Q: How does a binder grip a site where exposed backbone, which needs hydrogen-bond partners, lies beside greasy side chains that need cover? The target is an ABM domain-containing protein from Burkholderiales, and the binder is a nanobody, numbered sequentially along its chain.

Target: MNAAQKPRVTDGHVVTVYFQVRSEHLDDFRQAILENAHASLTLEFGCLAFDVCEDVERQKFFLYELYTSARAFAEHLETTHFKAFDSMSSKWISDKTVTQYARLTSGVPAMQHEED

Starting nanobody: QVQLVESGGGLVQAGGSLRLSCAASGNIYNVRKMGWYRQTPGSQRELVATILFDGGRFAGNTNYVDSVKGRFTISGDNAKNTVYLQMSSLKPEDTAVYYCNLVSLDPGGYYIYSYWGQGTQVTVSS

A model of the two together, with the target as the first chain:
Amino acid sequence: MNAAQKPRVTDGHVVTVYFQVRSEHLDDFRQAILENAHASLTLEFGCLAFDVCEDVERQKFFLYELYTSARAFAEHLETTHFKAFDSMSSKWISDKTVTQYARLTSGVPAMQHEED
Amino acid sequence: QVQLVESGGGLVQAGGSLRLSCAASGNIYNVRKMGWYRQTPGSQRELVATILFDGGRFAGNTNYVDSVKGRFTISGDNAKNTVYLQMSSLKPEDTAVYYCNLVSLDPGGYYIYSYWGQGTQVTVSS
């Protein structure tokens, strides 16, 4: 009989990104970041969330990204869709800040051990 | 406990078609995405196609690696926690074990679970 694989459990790796976008490029940036978000979620096993938030009044974007691990984020940086976005967006932005975090769970121990 | 069962694999001539199914059963909560991956001996599993179950956040919920675009179609029945992979115009390089993957959260949303099926062999001859 076939046996299901044991599930892999992870706390995750969080990346946040802030962009200040030049006002004449907002429509291009919005389209490109949403395309990159979609590709990241659907083409990367290790990308589990990619929320794109816009402050329309101040031409700023905030991203919340969740990966299975820091390695998964490193792999994201090597994708063709990220590299294409990074290359195009560099012409449209005046500021970019990237911050990484280990995701912590709130007070409840994992029910299964995660093994490397 | 969640189980994924793949079916529909087999031997087919180049240019042929197969339809894979993956049914998920058990206590499944907060399904985020399901996908098809494939693996040849000595290689890592590679993505084939993904479908998002997160409902409503993006207009398009599917994607494919370039090598299968236009030939493979992923579809899903969210009510049955089942995904399908319709494979057309099969080539010898599509020969692999195809695995179904499901990513979910626990009921409280604290932990991320990734489940794999046992795999189904697809062999494209010629």

A: It has to offer both kinds of chemistry. In the starting model, the binder's CDR3 loop pairs backbone to backbone with target Arg8 and Thr10, while CDR1, CDR2 and the framework gather around target Leu41 to Phe45. All structures and binding outcomes here are computed, not measured.

Q: What do Y111A and S114D in CDR3 do?

A: They are predicted to be tolerated, with little net change, so the starting design stays. Binder Tyr111 covers target Val9, Thr105 and Pro109 and hydrogen-bonds to Thr105 and the Val108 backbone, whereas alanine only grazes the area. Binder Asp114 keeps serine's backbone bond to target Arg8 and adds packing against Arg8 and Phe45, which may compensate.

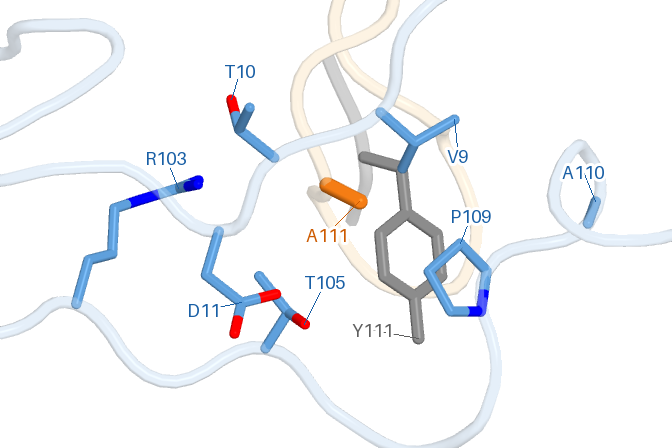
Y111A near target Val9, Thr105 and Pro109, with the old side chain gray, the new one orange and the target blue. Throughout, dashed lines are the polar contacts of just the one model drawn; the text counts only contacts that most of the models share.

Q: What about L52F in CDR2 with Y111F?

A: The predicted effect is strongly negative. Binder Leu52 normally rests on target Thr42, and Tyr111 bonds to target Thr105, but this mutant has no reliable placement. Since even alanine is accommodated at 111, crowding at 52 is a plausible suspect.

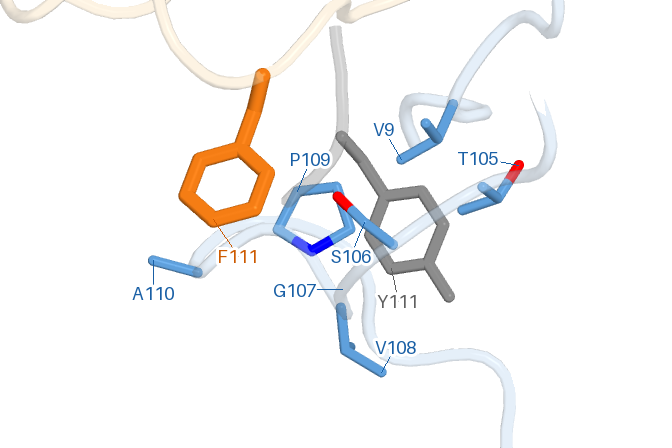
Y111F beside target Val9, Thr105 and Val108.

Q: And G109N with I112S, both in CDR3?

A: The calculation heavily disfavors them and finds no convincing complex. Binder Gly109 only brushes target Arg103, but Ile112 lies against target Thr10, Leu48 and Leu66. A small polar serine would probably cover those leucines poorly, though losing glycine's flexibility could also matter.

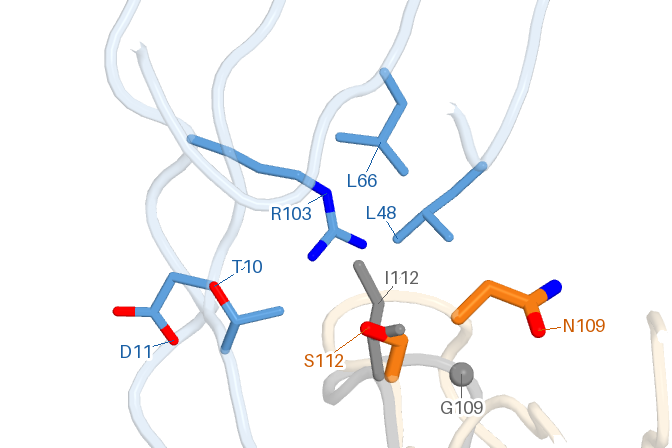
I112S and G109N laid onto the earlier pose, near target Leu48, Leu66 and Arg103.

Q: How does Y111A fare with S114N?

A: The modelled interaction gets stronger, making this the best design so far. Binder Ala111 again gives up tyrosine's hydrogen bonds, and Ile112 shifts its packing from target Thr10 to Thr68. Binder Asn114 retains the backbone bond to target Arg8 and reaches Phe45. Only position 114 separates this from the aspartate mutant, so a neutral amide appears to suit it better than an acid.

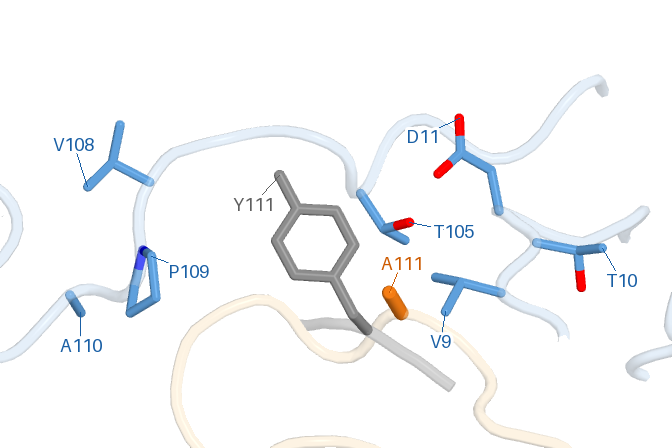
Y111A with target Val9, Thr10 and Thr105.

Q: Building on that, what do Y110R and N114E give?

A: They are predicted to be damaging. Binder Glu114 gains a salt bridge to target Arg8. Binder Arg110 keeps tyrosine's backbone bond to target Arg103 but brings like charges together. That repulsion may outweigh the bridge, or an acid may again be the poorer choice at 114.

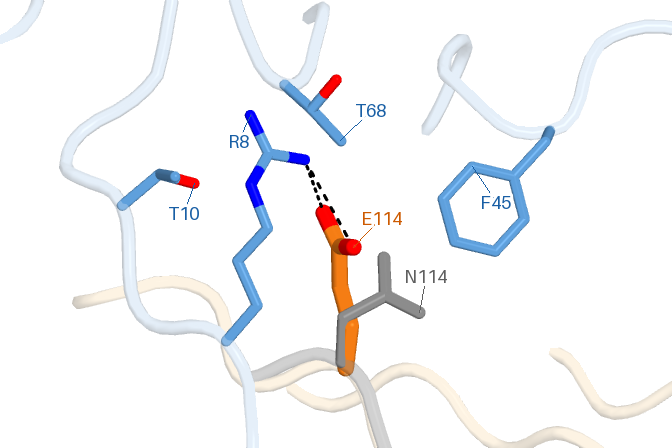
N114E beside target Arg8 and Phe45.

Q: What happens with L105S and Y115R in CDR3?

A: The modelled interaction gets much weaker, with no dependable bound arrangement. Beforehand, binder Leu105 skims target Arg103 and binder Tyr115 sits on target Pro7. Aromatic rings pack well against proline, so that loss may contribute, but neither replacement is isolated.

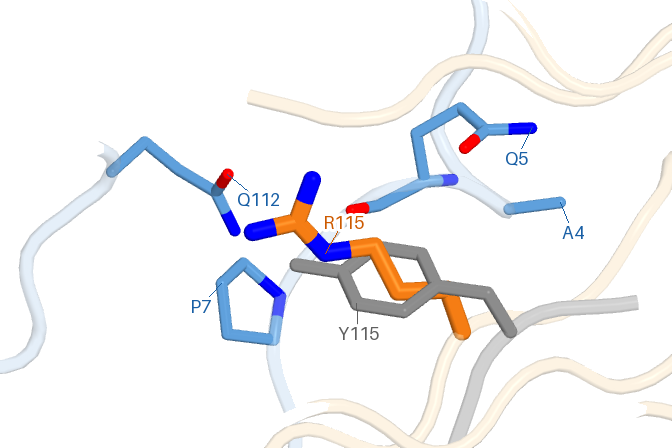
Y115R near target Gln5 and Pro7.

Q: And Y110G with I112V?

A: This pair is strongly disfavored by the calculation, which cannot place it with confidence. Binder Tyr110 holds target Arg103 through its own backbone, which glycine might loosen. Valine shortens binder Ile112, possibly leaving a gap against target Leu48, Leu66 and Thr68.

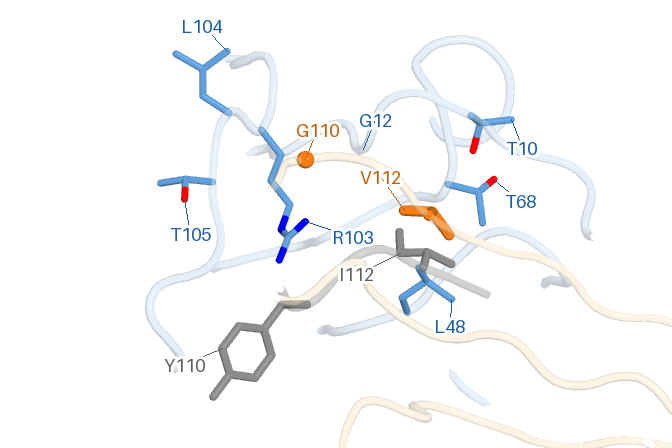
I112V and Y110G with target Leu48, Thr68 and Arg103.

Q: What does V103M do in CDR3?

A: Its predicted effect is strongly positive, and it joins the best design so far. Binder Val103 touches target Leu48, whereas methionine spans both Leu48 and Phe45. Binder Asn114 also settles against target Arg8. This lone replacement earns the credit, probably because a long, flexible, nonpolar chain covers the greasy patch more fully.

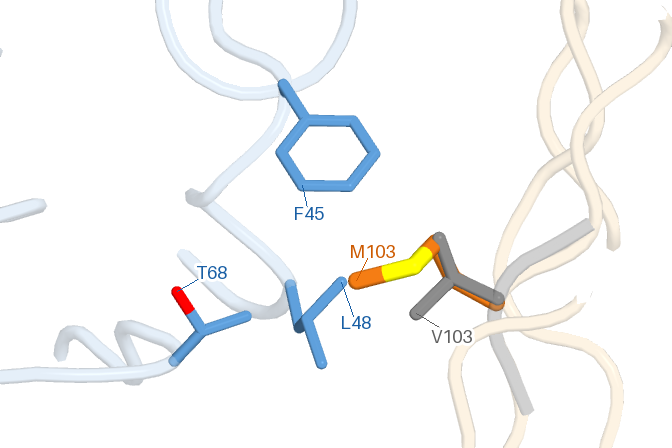
V103M beside target Phe45, Leu48 and Thr68.

Q: From there, how do M103L and Y113V compare?

A: They are predicted to be very damaging. Binder Leu103 still meets target Phe45 and Leu48. In the same loop, Val113 keeps tyrosine's contacts with target Pro7 and Val9 but loses target Met111. Such modest contact changes do not fully explain the drop.

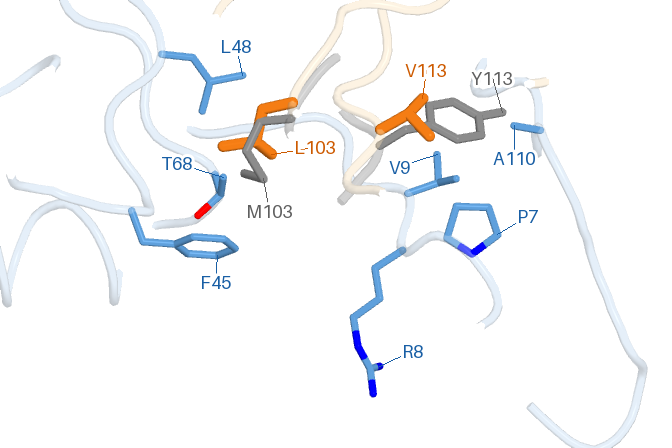
Y113V and M103L near target Pro7, Val9, Phe45 and Leu48.

Q: What if M103L comes with T50S in CDR2?

A: The modelled interaction again gets far weaker. Binder Leu103 now touches target Phe45 but misses Leu48. Binder Ser50 gives up threonine's packing and hydrogen bond with target Thr42 and meets Phe45 instead. Binder Asn63 also loses its bond to Thr42, and packing on target Leu41 and Leu43 thins. Either replacement could cause this rearrangement.

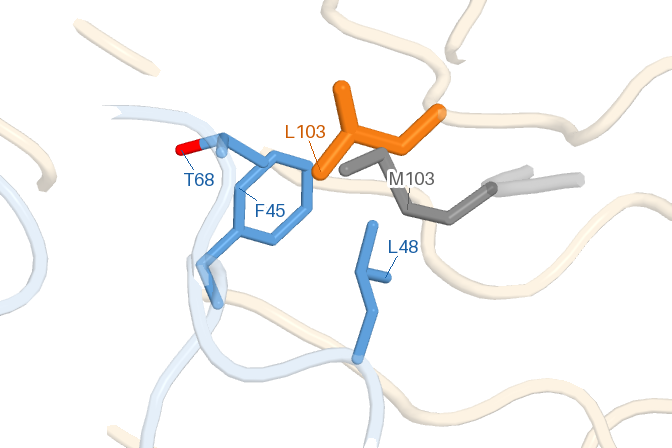
M103L with target Phe45, Leu48 and Thr68.

Q: How about I112L with Y113V?

A: The predicted effect is sharply negative, and no trustworthy complex emerges. Binder Ile112 and Tyr113 normally cover the target's Leu48 and Pro7 patches, respectively. Different branching and a missing ring might unsettle the adjoining backbone pairing.

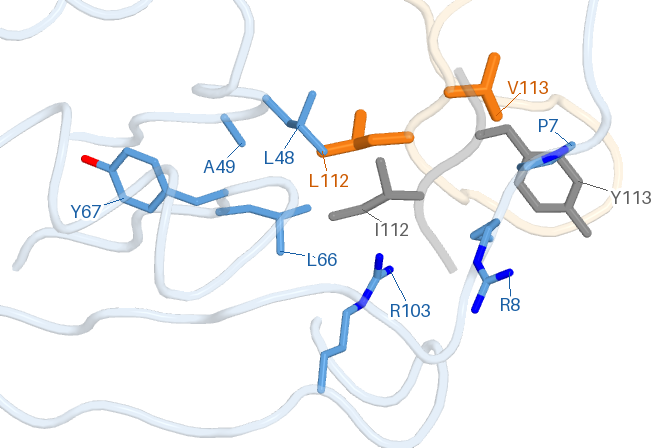
I112L and Y113V near target Pro7, Leu48 and Leu66.

Q: And L105Y with N114F?

A: The calculation strongly disfavors this mutant and leaves its position uncertain. Binder Leu105 has only a glancing contact with target Leu66, while binder Asn114 fits against target Arg8 and Phe45. The new rings may be too bulky there.

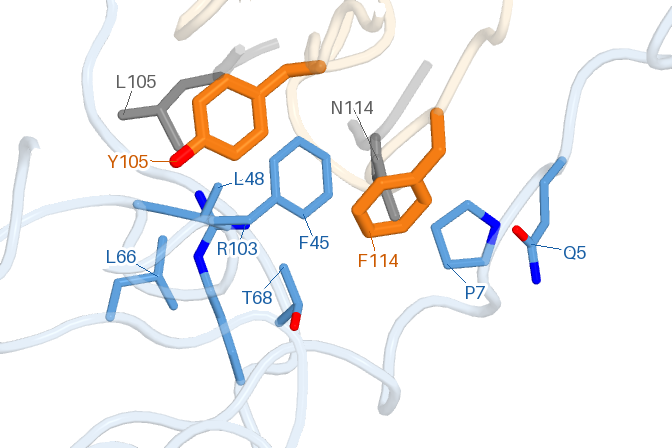
N114F and L105Y with target Phe45, Leu66 and Arg103.

Q: What comes of I112V with Y113V?

A: The pair is predicted to be severely damaging, with no credible docked structure. Valine generally suits strands, but it offers less surface than binder Ile112 gives target Leu48 and Leu66, or binder Tyr113 gives target Pro7 and Val9. Lost coverage is a reasonable guess.

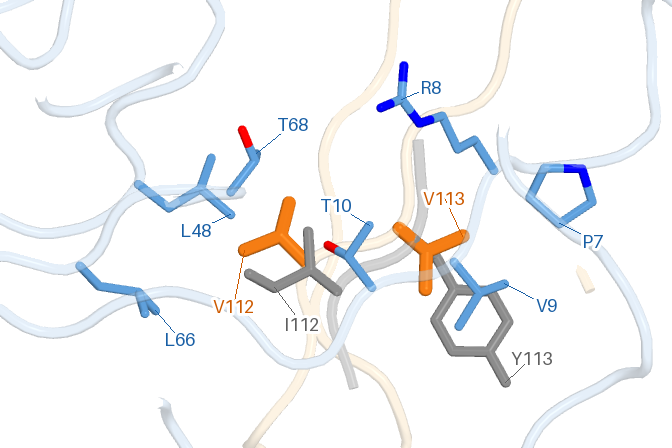
I112V and Y113V laid onto the earlier pose, near target Pro7, Val9 and Leu48.

Q: What about Y110F and Y115N?

A: The modelled interaction gets much weaker, and the placement is unreliable. Phenylalanine could in principle keep binder Tyr110's backbone bond to target Arg103. Suspicion therefore leans toward removing binder Tyr115's ring from target Pro7, without proof.

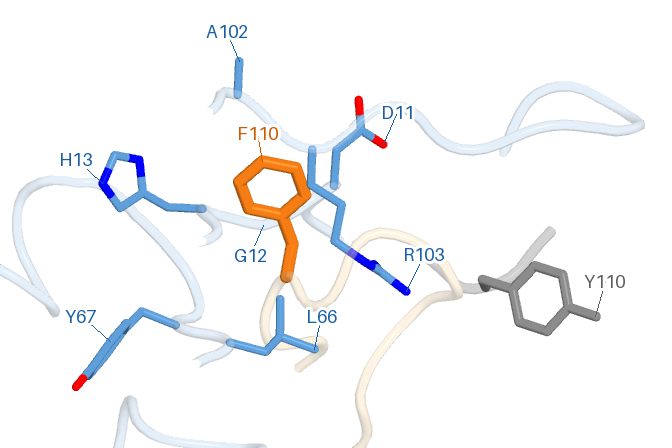
Y110F laid onto the earlier pose, beside target Asp11, Gly12 and Arg103.

Q: How do G35Q in CDR1 and G108V in CDR3 fare?

A: They are predicted to be advantageous, and both enter the best design so far. Binder Gly35 has no consistent target contact, but glutamine reaches out to hydrogen-bond with the backbone of target Thr42. Binder position 108 only brushes target Ser106 before and after. The new bond is the likelier explanation, though valine could help shape the loop.

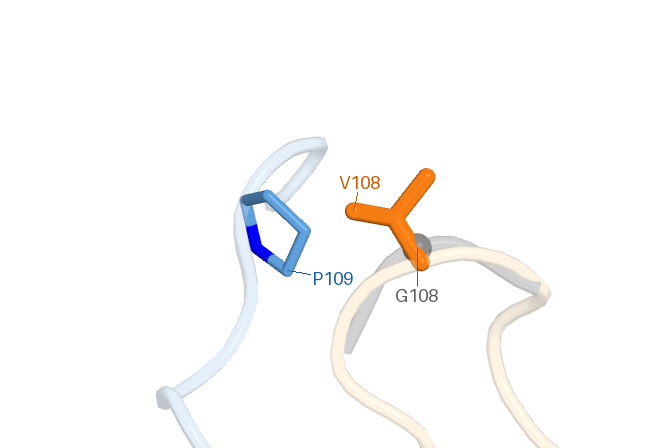
G108V near target Pro109.

Q: And R32V in CDR1 with N114F?

A: The predicted effect is strongly negative, and the nanobody docks differently. Binder Arg32 grazes target Leu48 and Ala49, whereas Val32 lands on target Thr42. Binder Phe114 meets target Leu48, abandoning asparagine's contacts with Arg8 and Phe45. Both mutants carrying Phe114 fare badly, suggesting that the ring disrupts the backbone pairing.

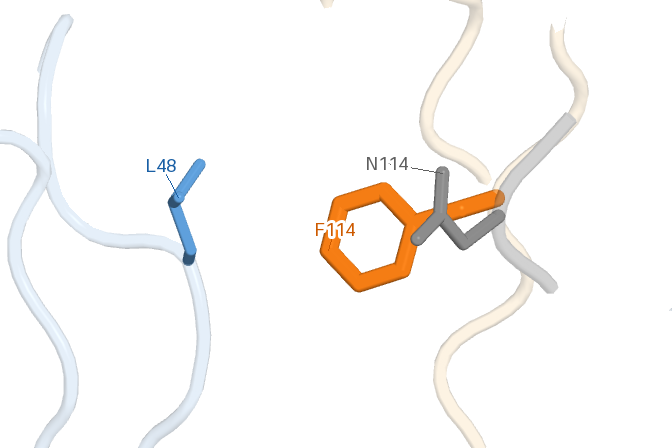
N114F near target Leu48, with the old binder laid onto the new pose.

Q: Which design comes out best overall?

A: The one carrying G35Q, V103M, G108V, Y111A and S114N. Its modelled interaction is far stronger than the starting design's, and its interface is confidently predicted.

Its sequence: QVQLVESGGGLVQAGGSLRLSCAASGNIYNVRKMQWYRQTPGSQRELVATILFDGGRFAGNTNYVDSVKGRFTISGDNAKNTVYLQMSSLKPEDTAVYYCNLMSLDPVGYAIYNYWGQGTQVTVSS

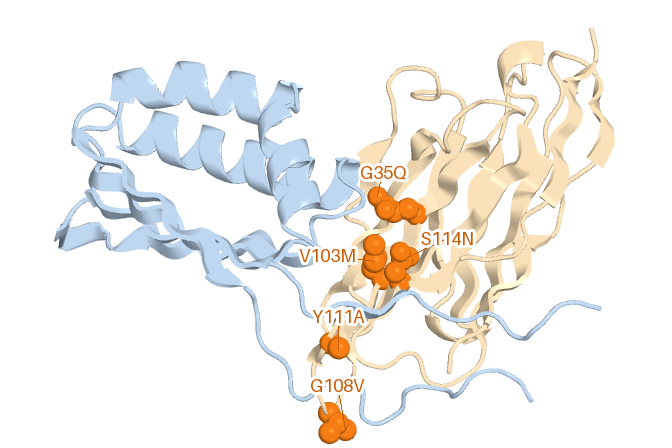
The whole final complex, with the target pale blue, the binder pale orange and the changed side chains as orange spheres.

Q: So what does this target want from a binder?

A: The predictions favor backbone pairing from binder positions 112 and 114 to target Thr10 and Arg8, with isoleucine at 112 and a neutral asparagine at 114. They favor nonpolar cover for target Phe45 and Leu48, shared among binder Met103, Ile112, Tyr37 and Trp116, and the rings of binder Tyr113 and Tyr115 over target Pro7. Around target Thr42, they favor hydrogen bonds from binder Lys33, Gln35, Thr50 and Asn63, although positions 33, 37, 63 and 116 are never varied. Binder position 111 can be small.

They disfavor mutants that shrink or reshape binder Ile112, remove the rings at 113 or 115, swap Met103 for leucine, put phenylalanine at 52 or 114, or bring positive charge near target Arg103. Those warnings all come from paired replacements, so each is less certain than the predicted gain from methionine at binder position 103.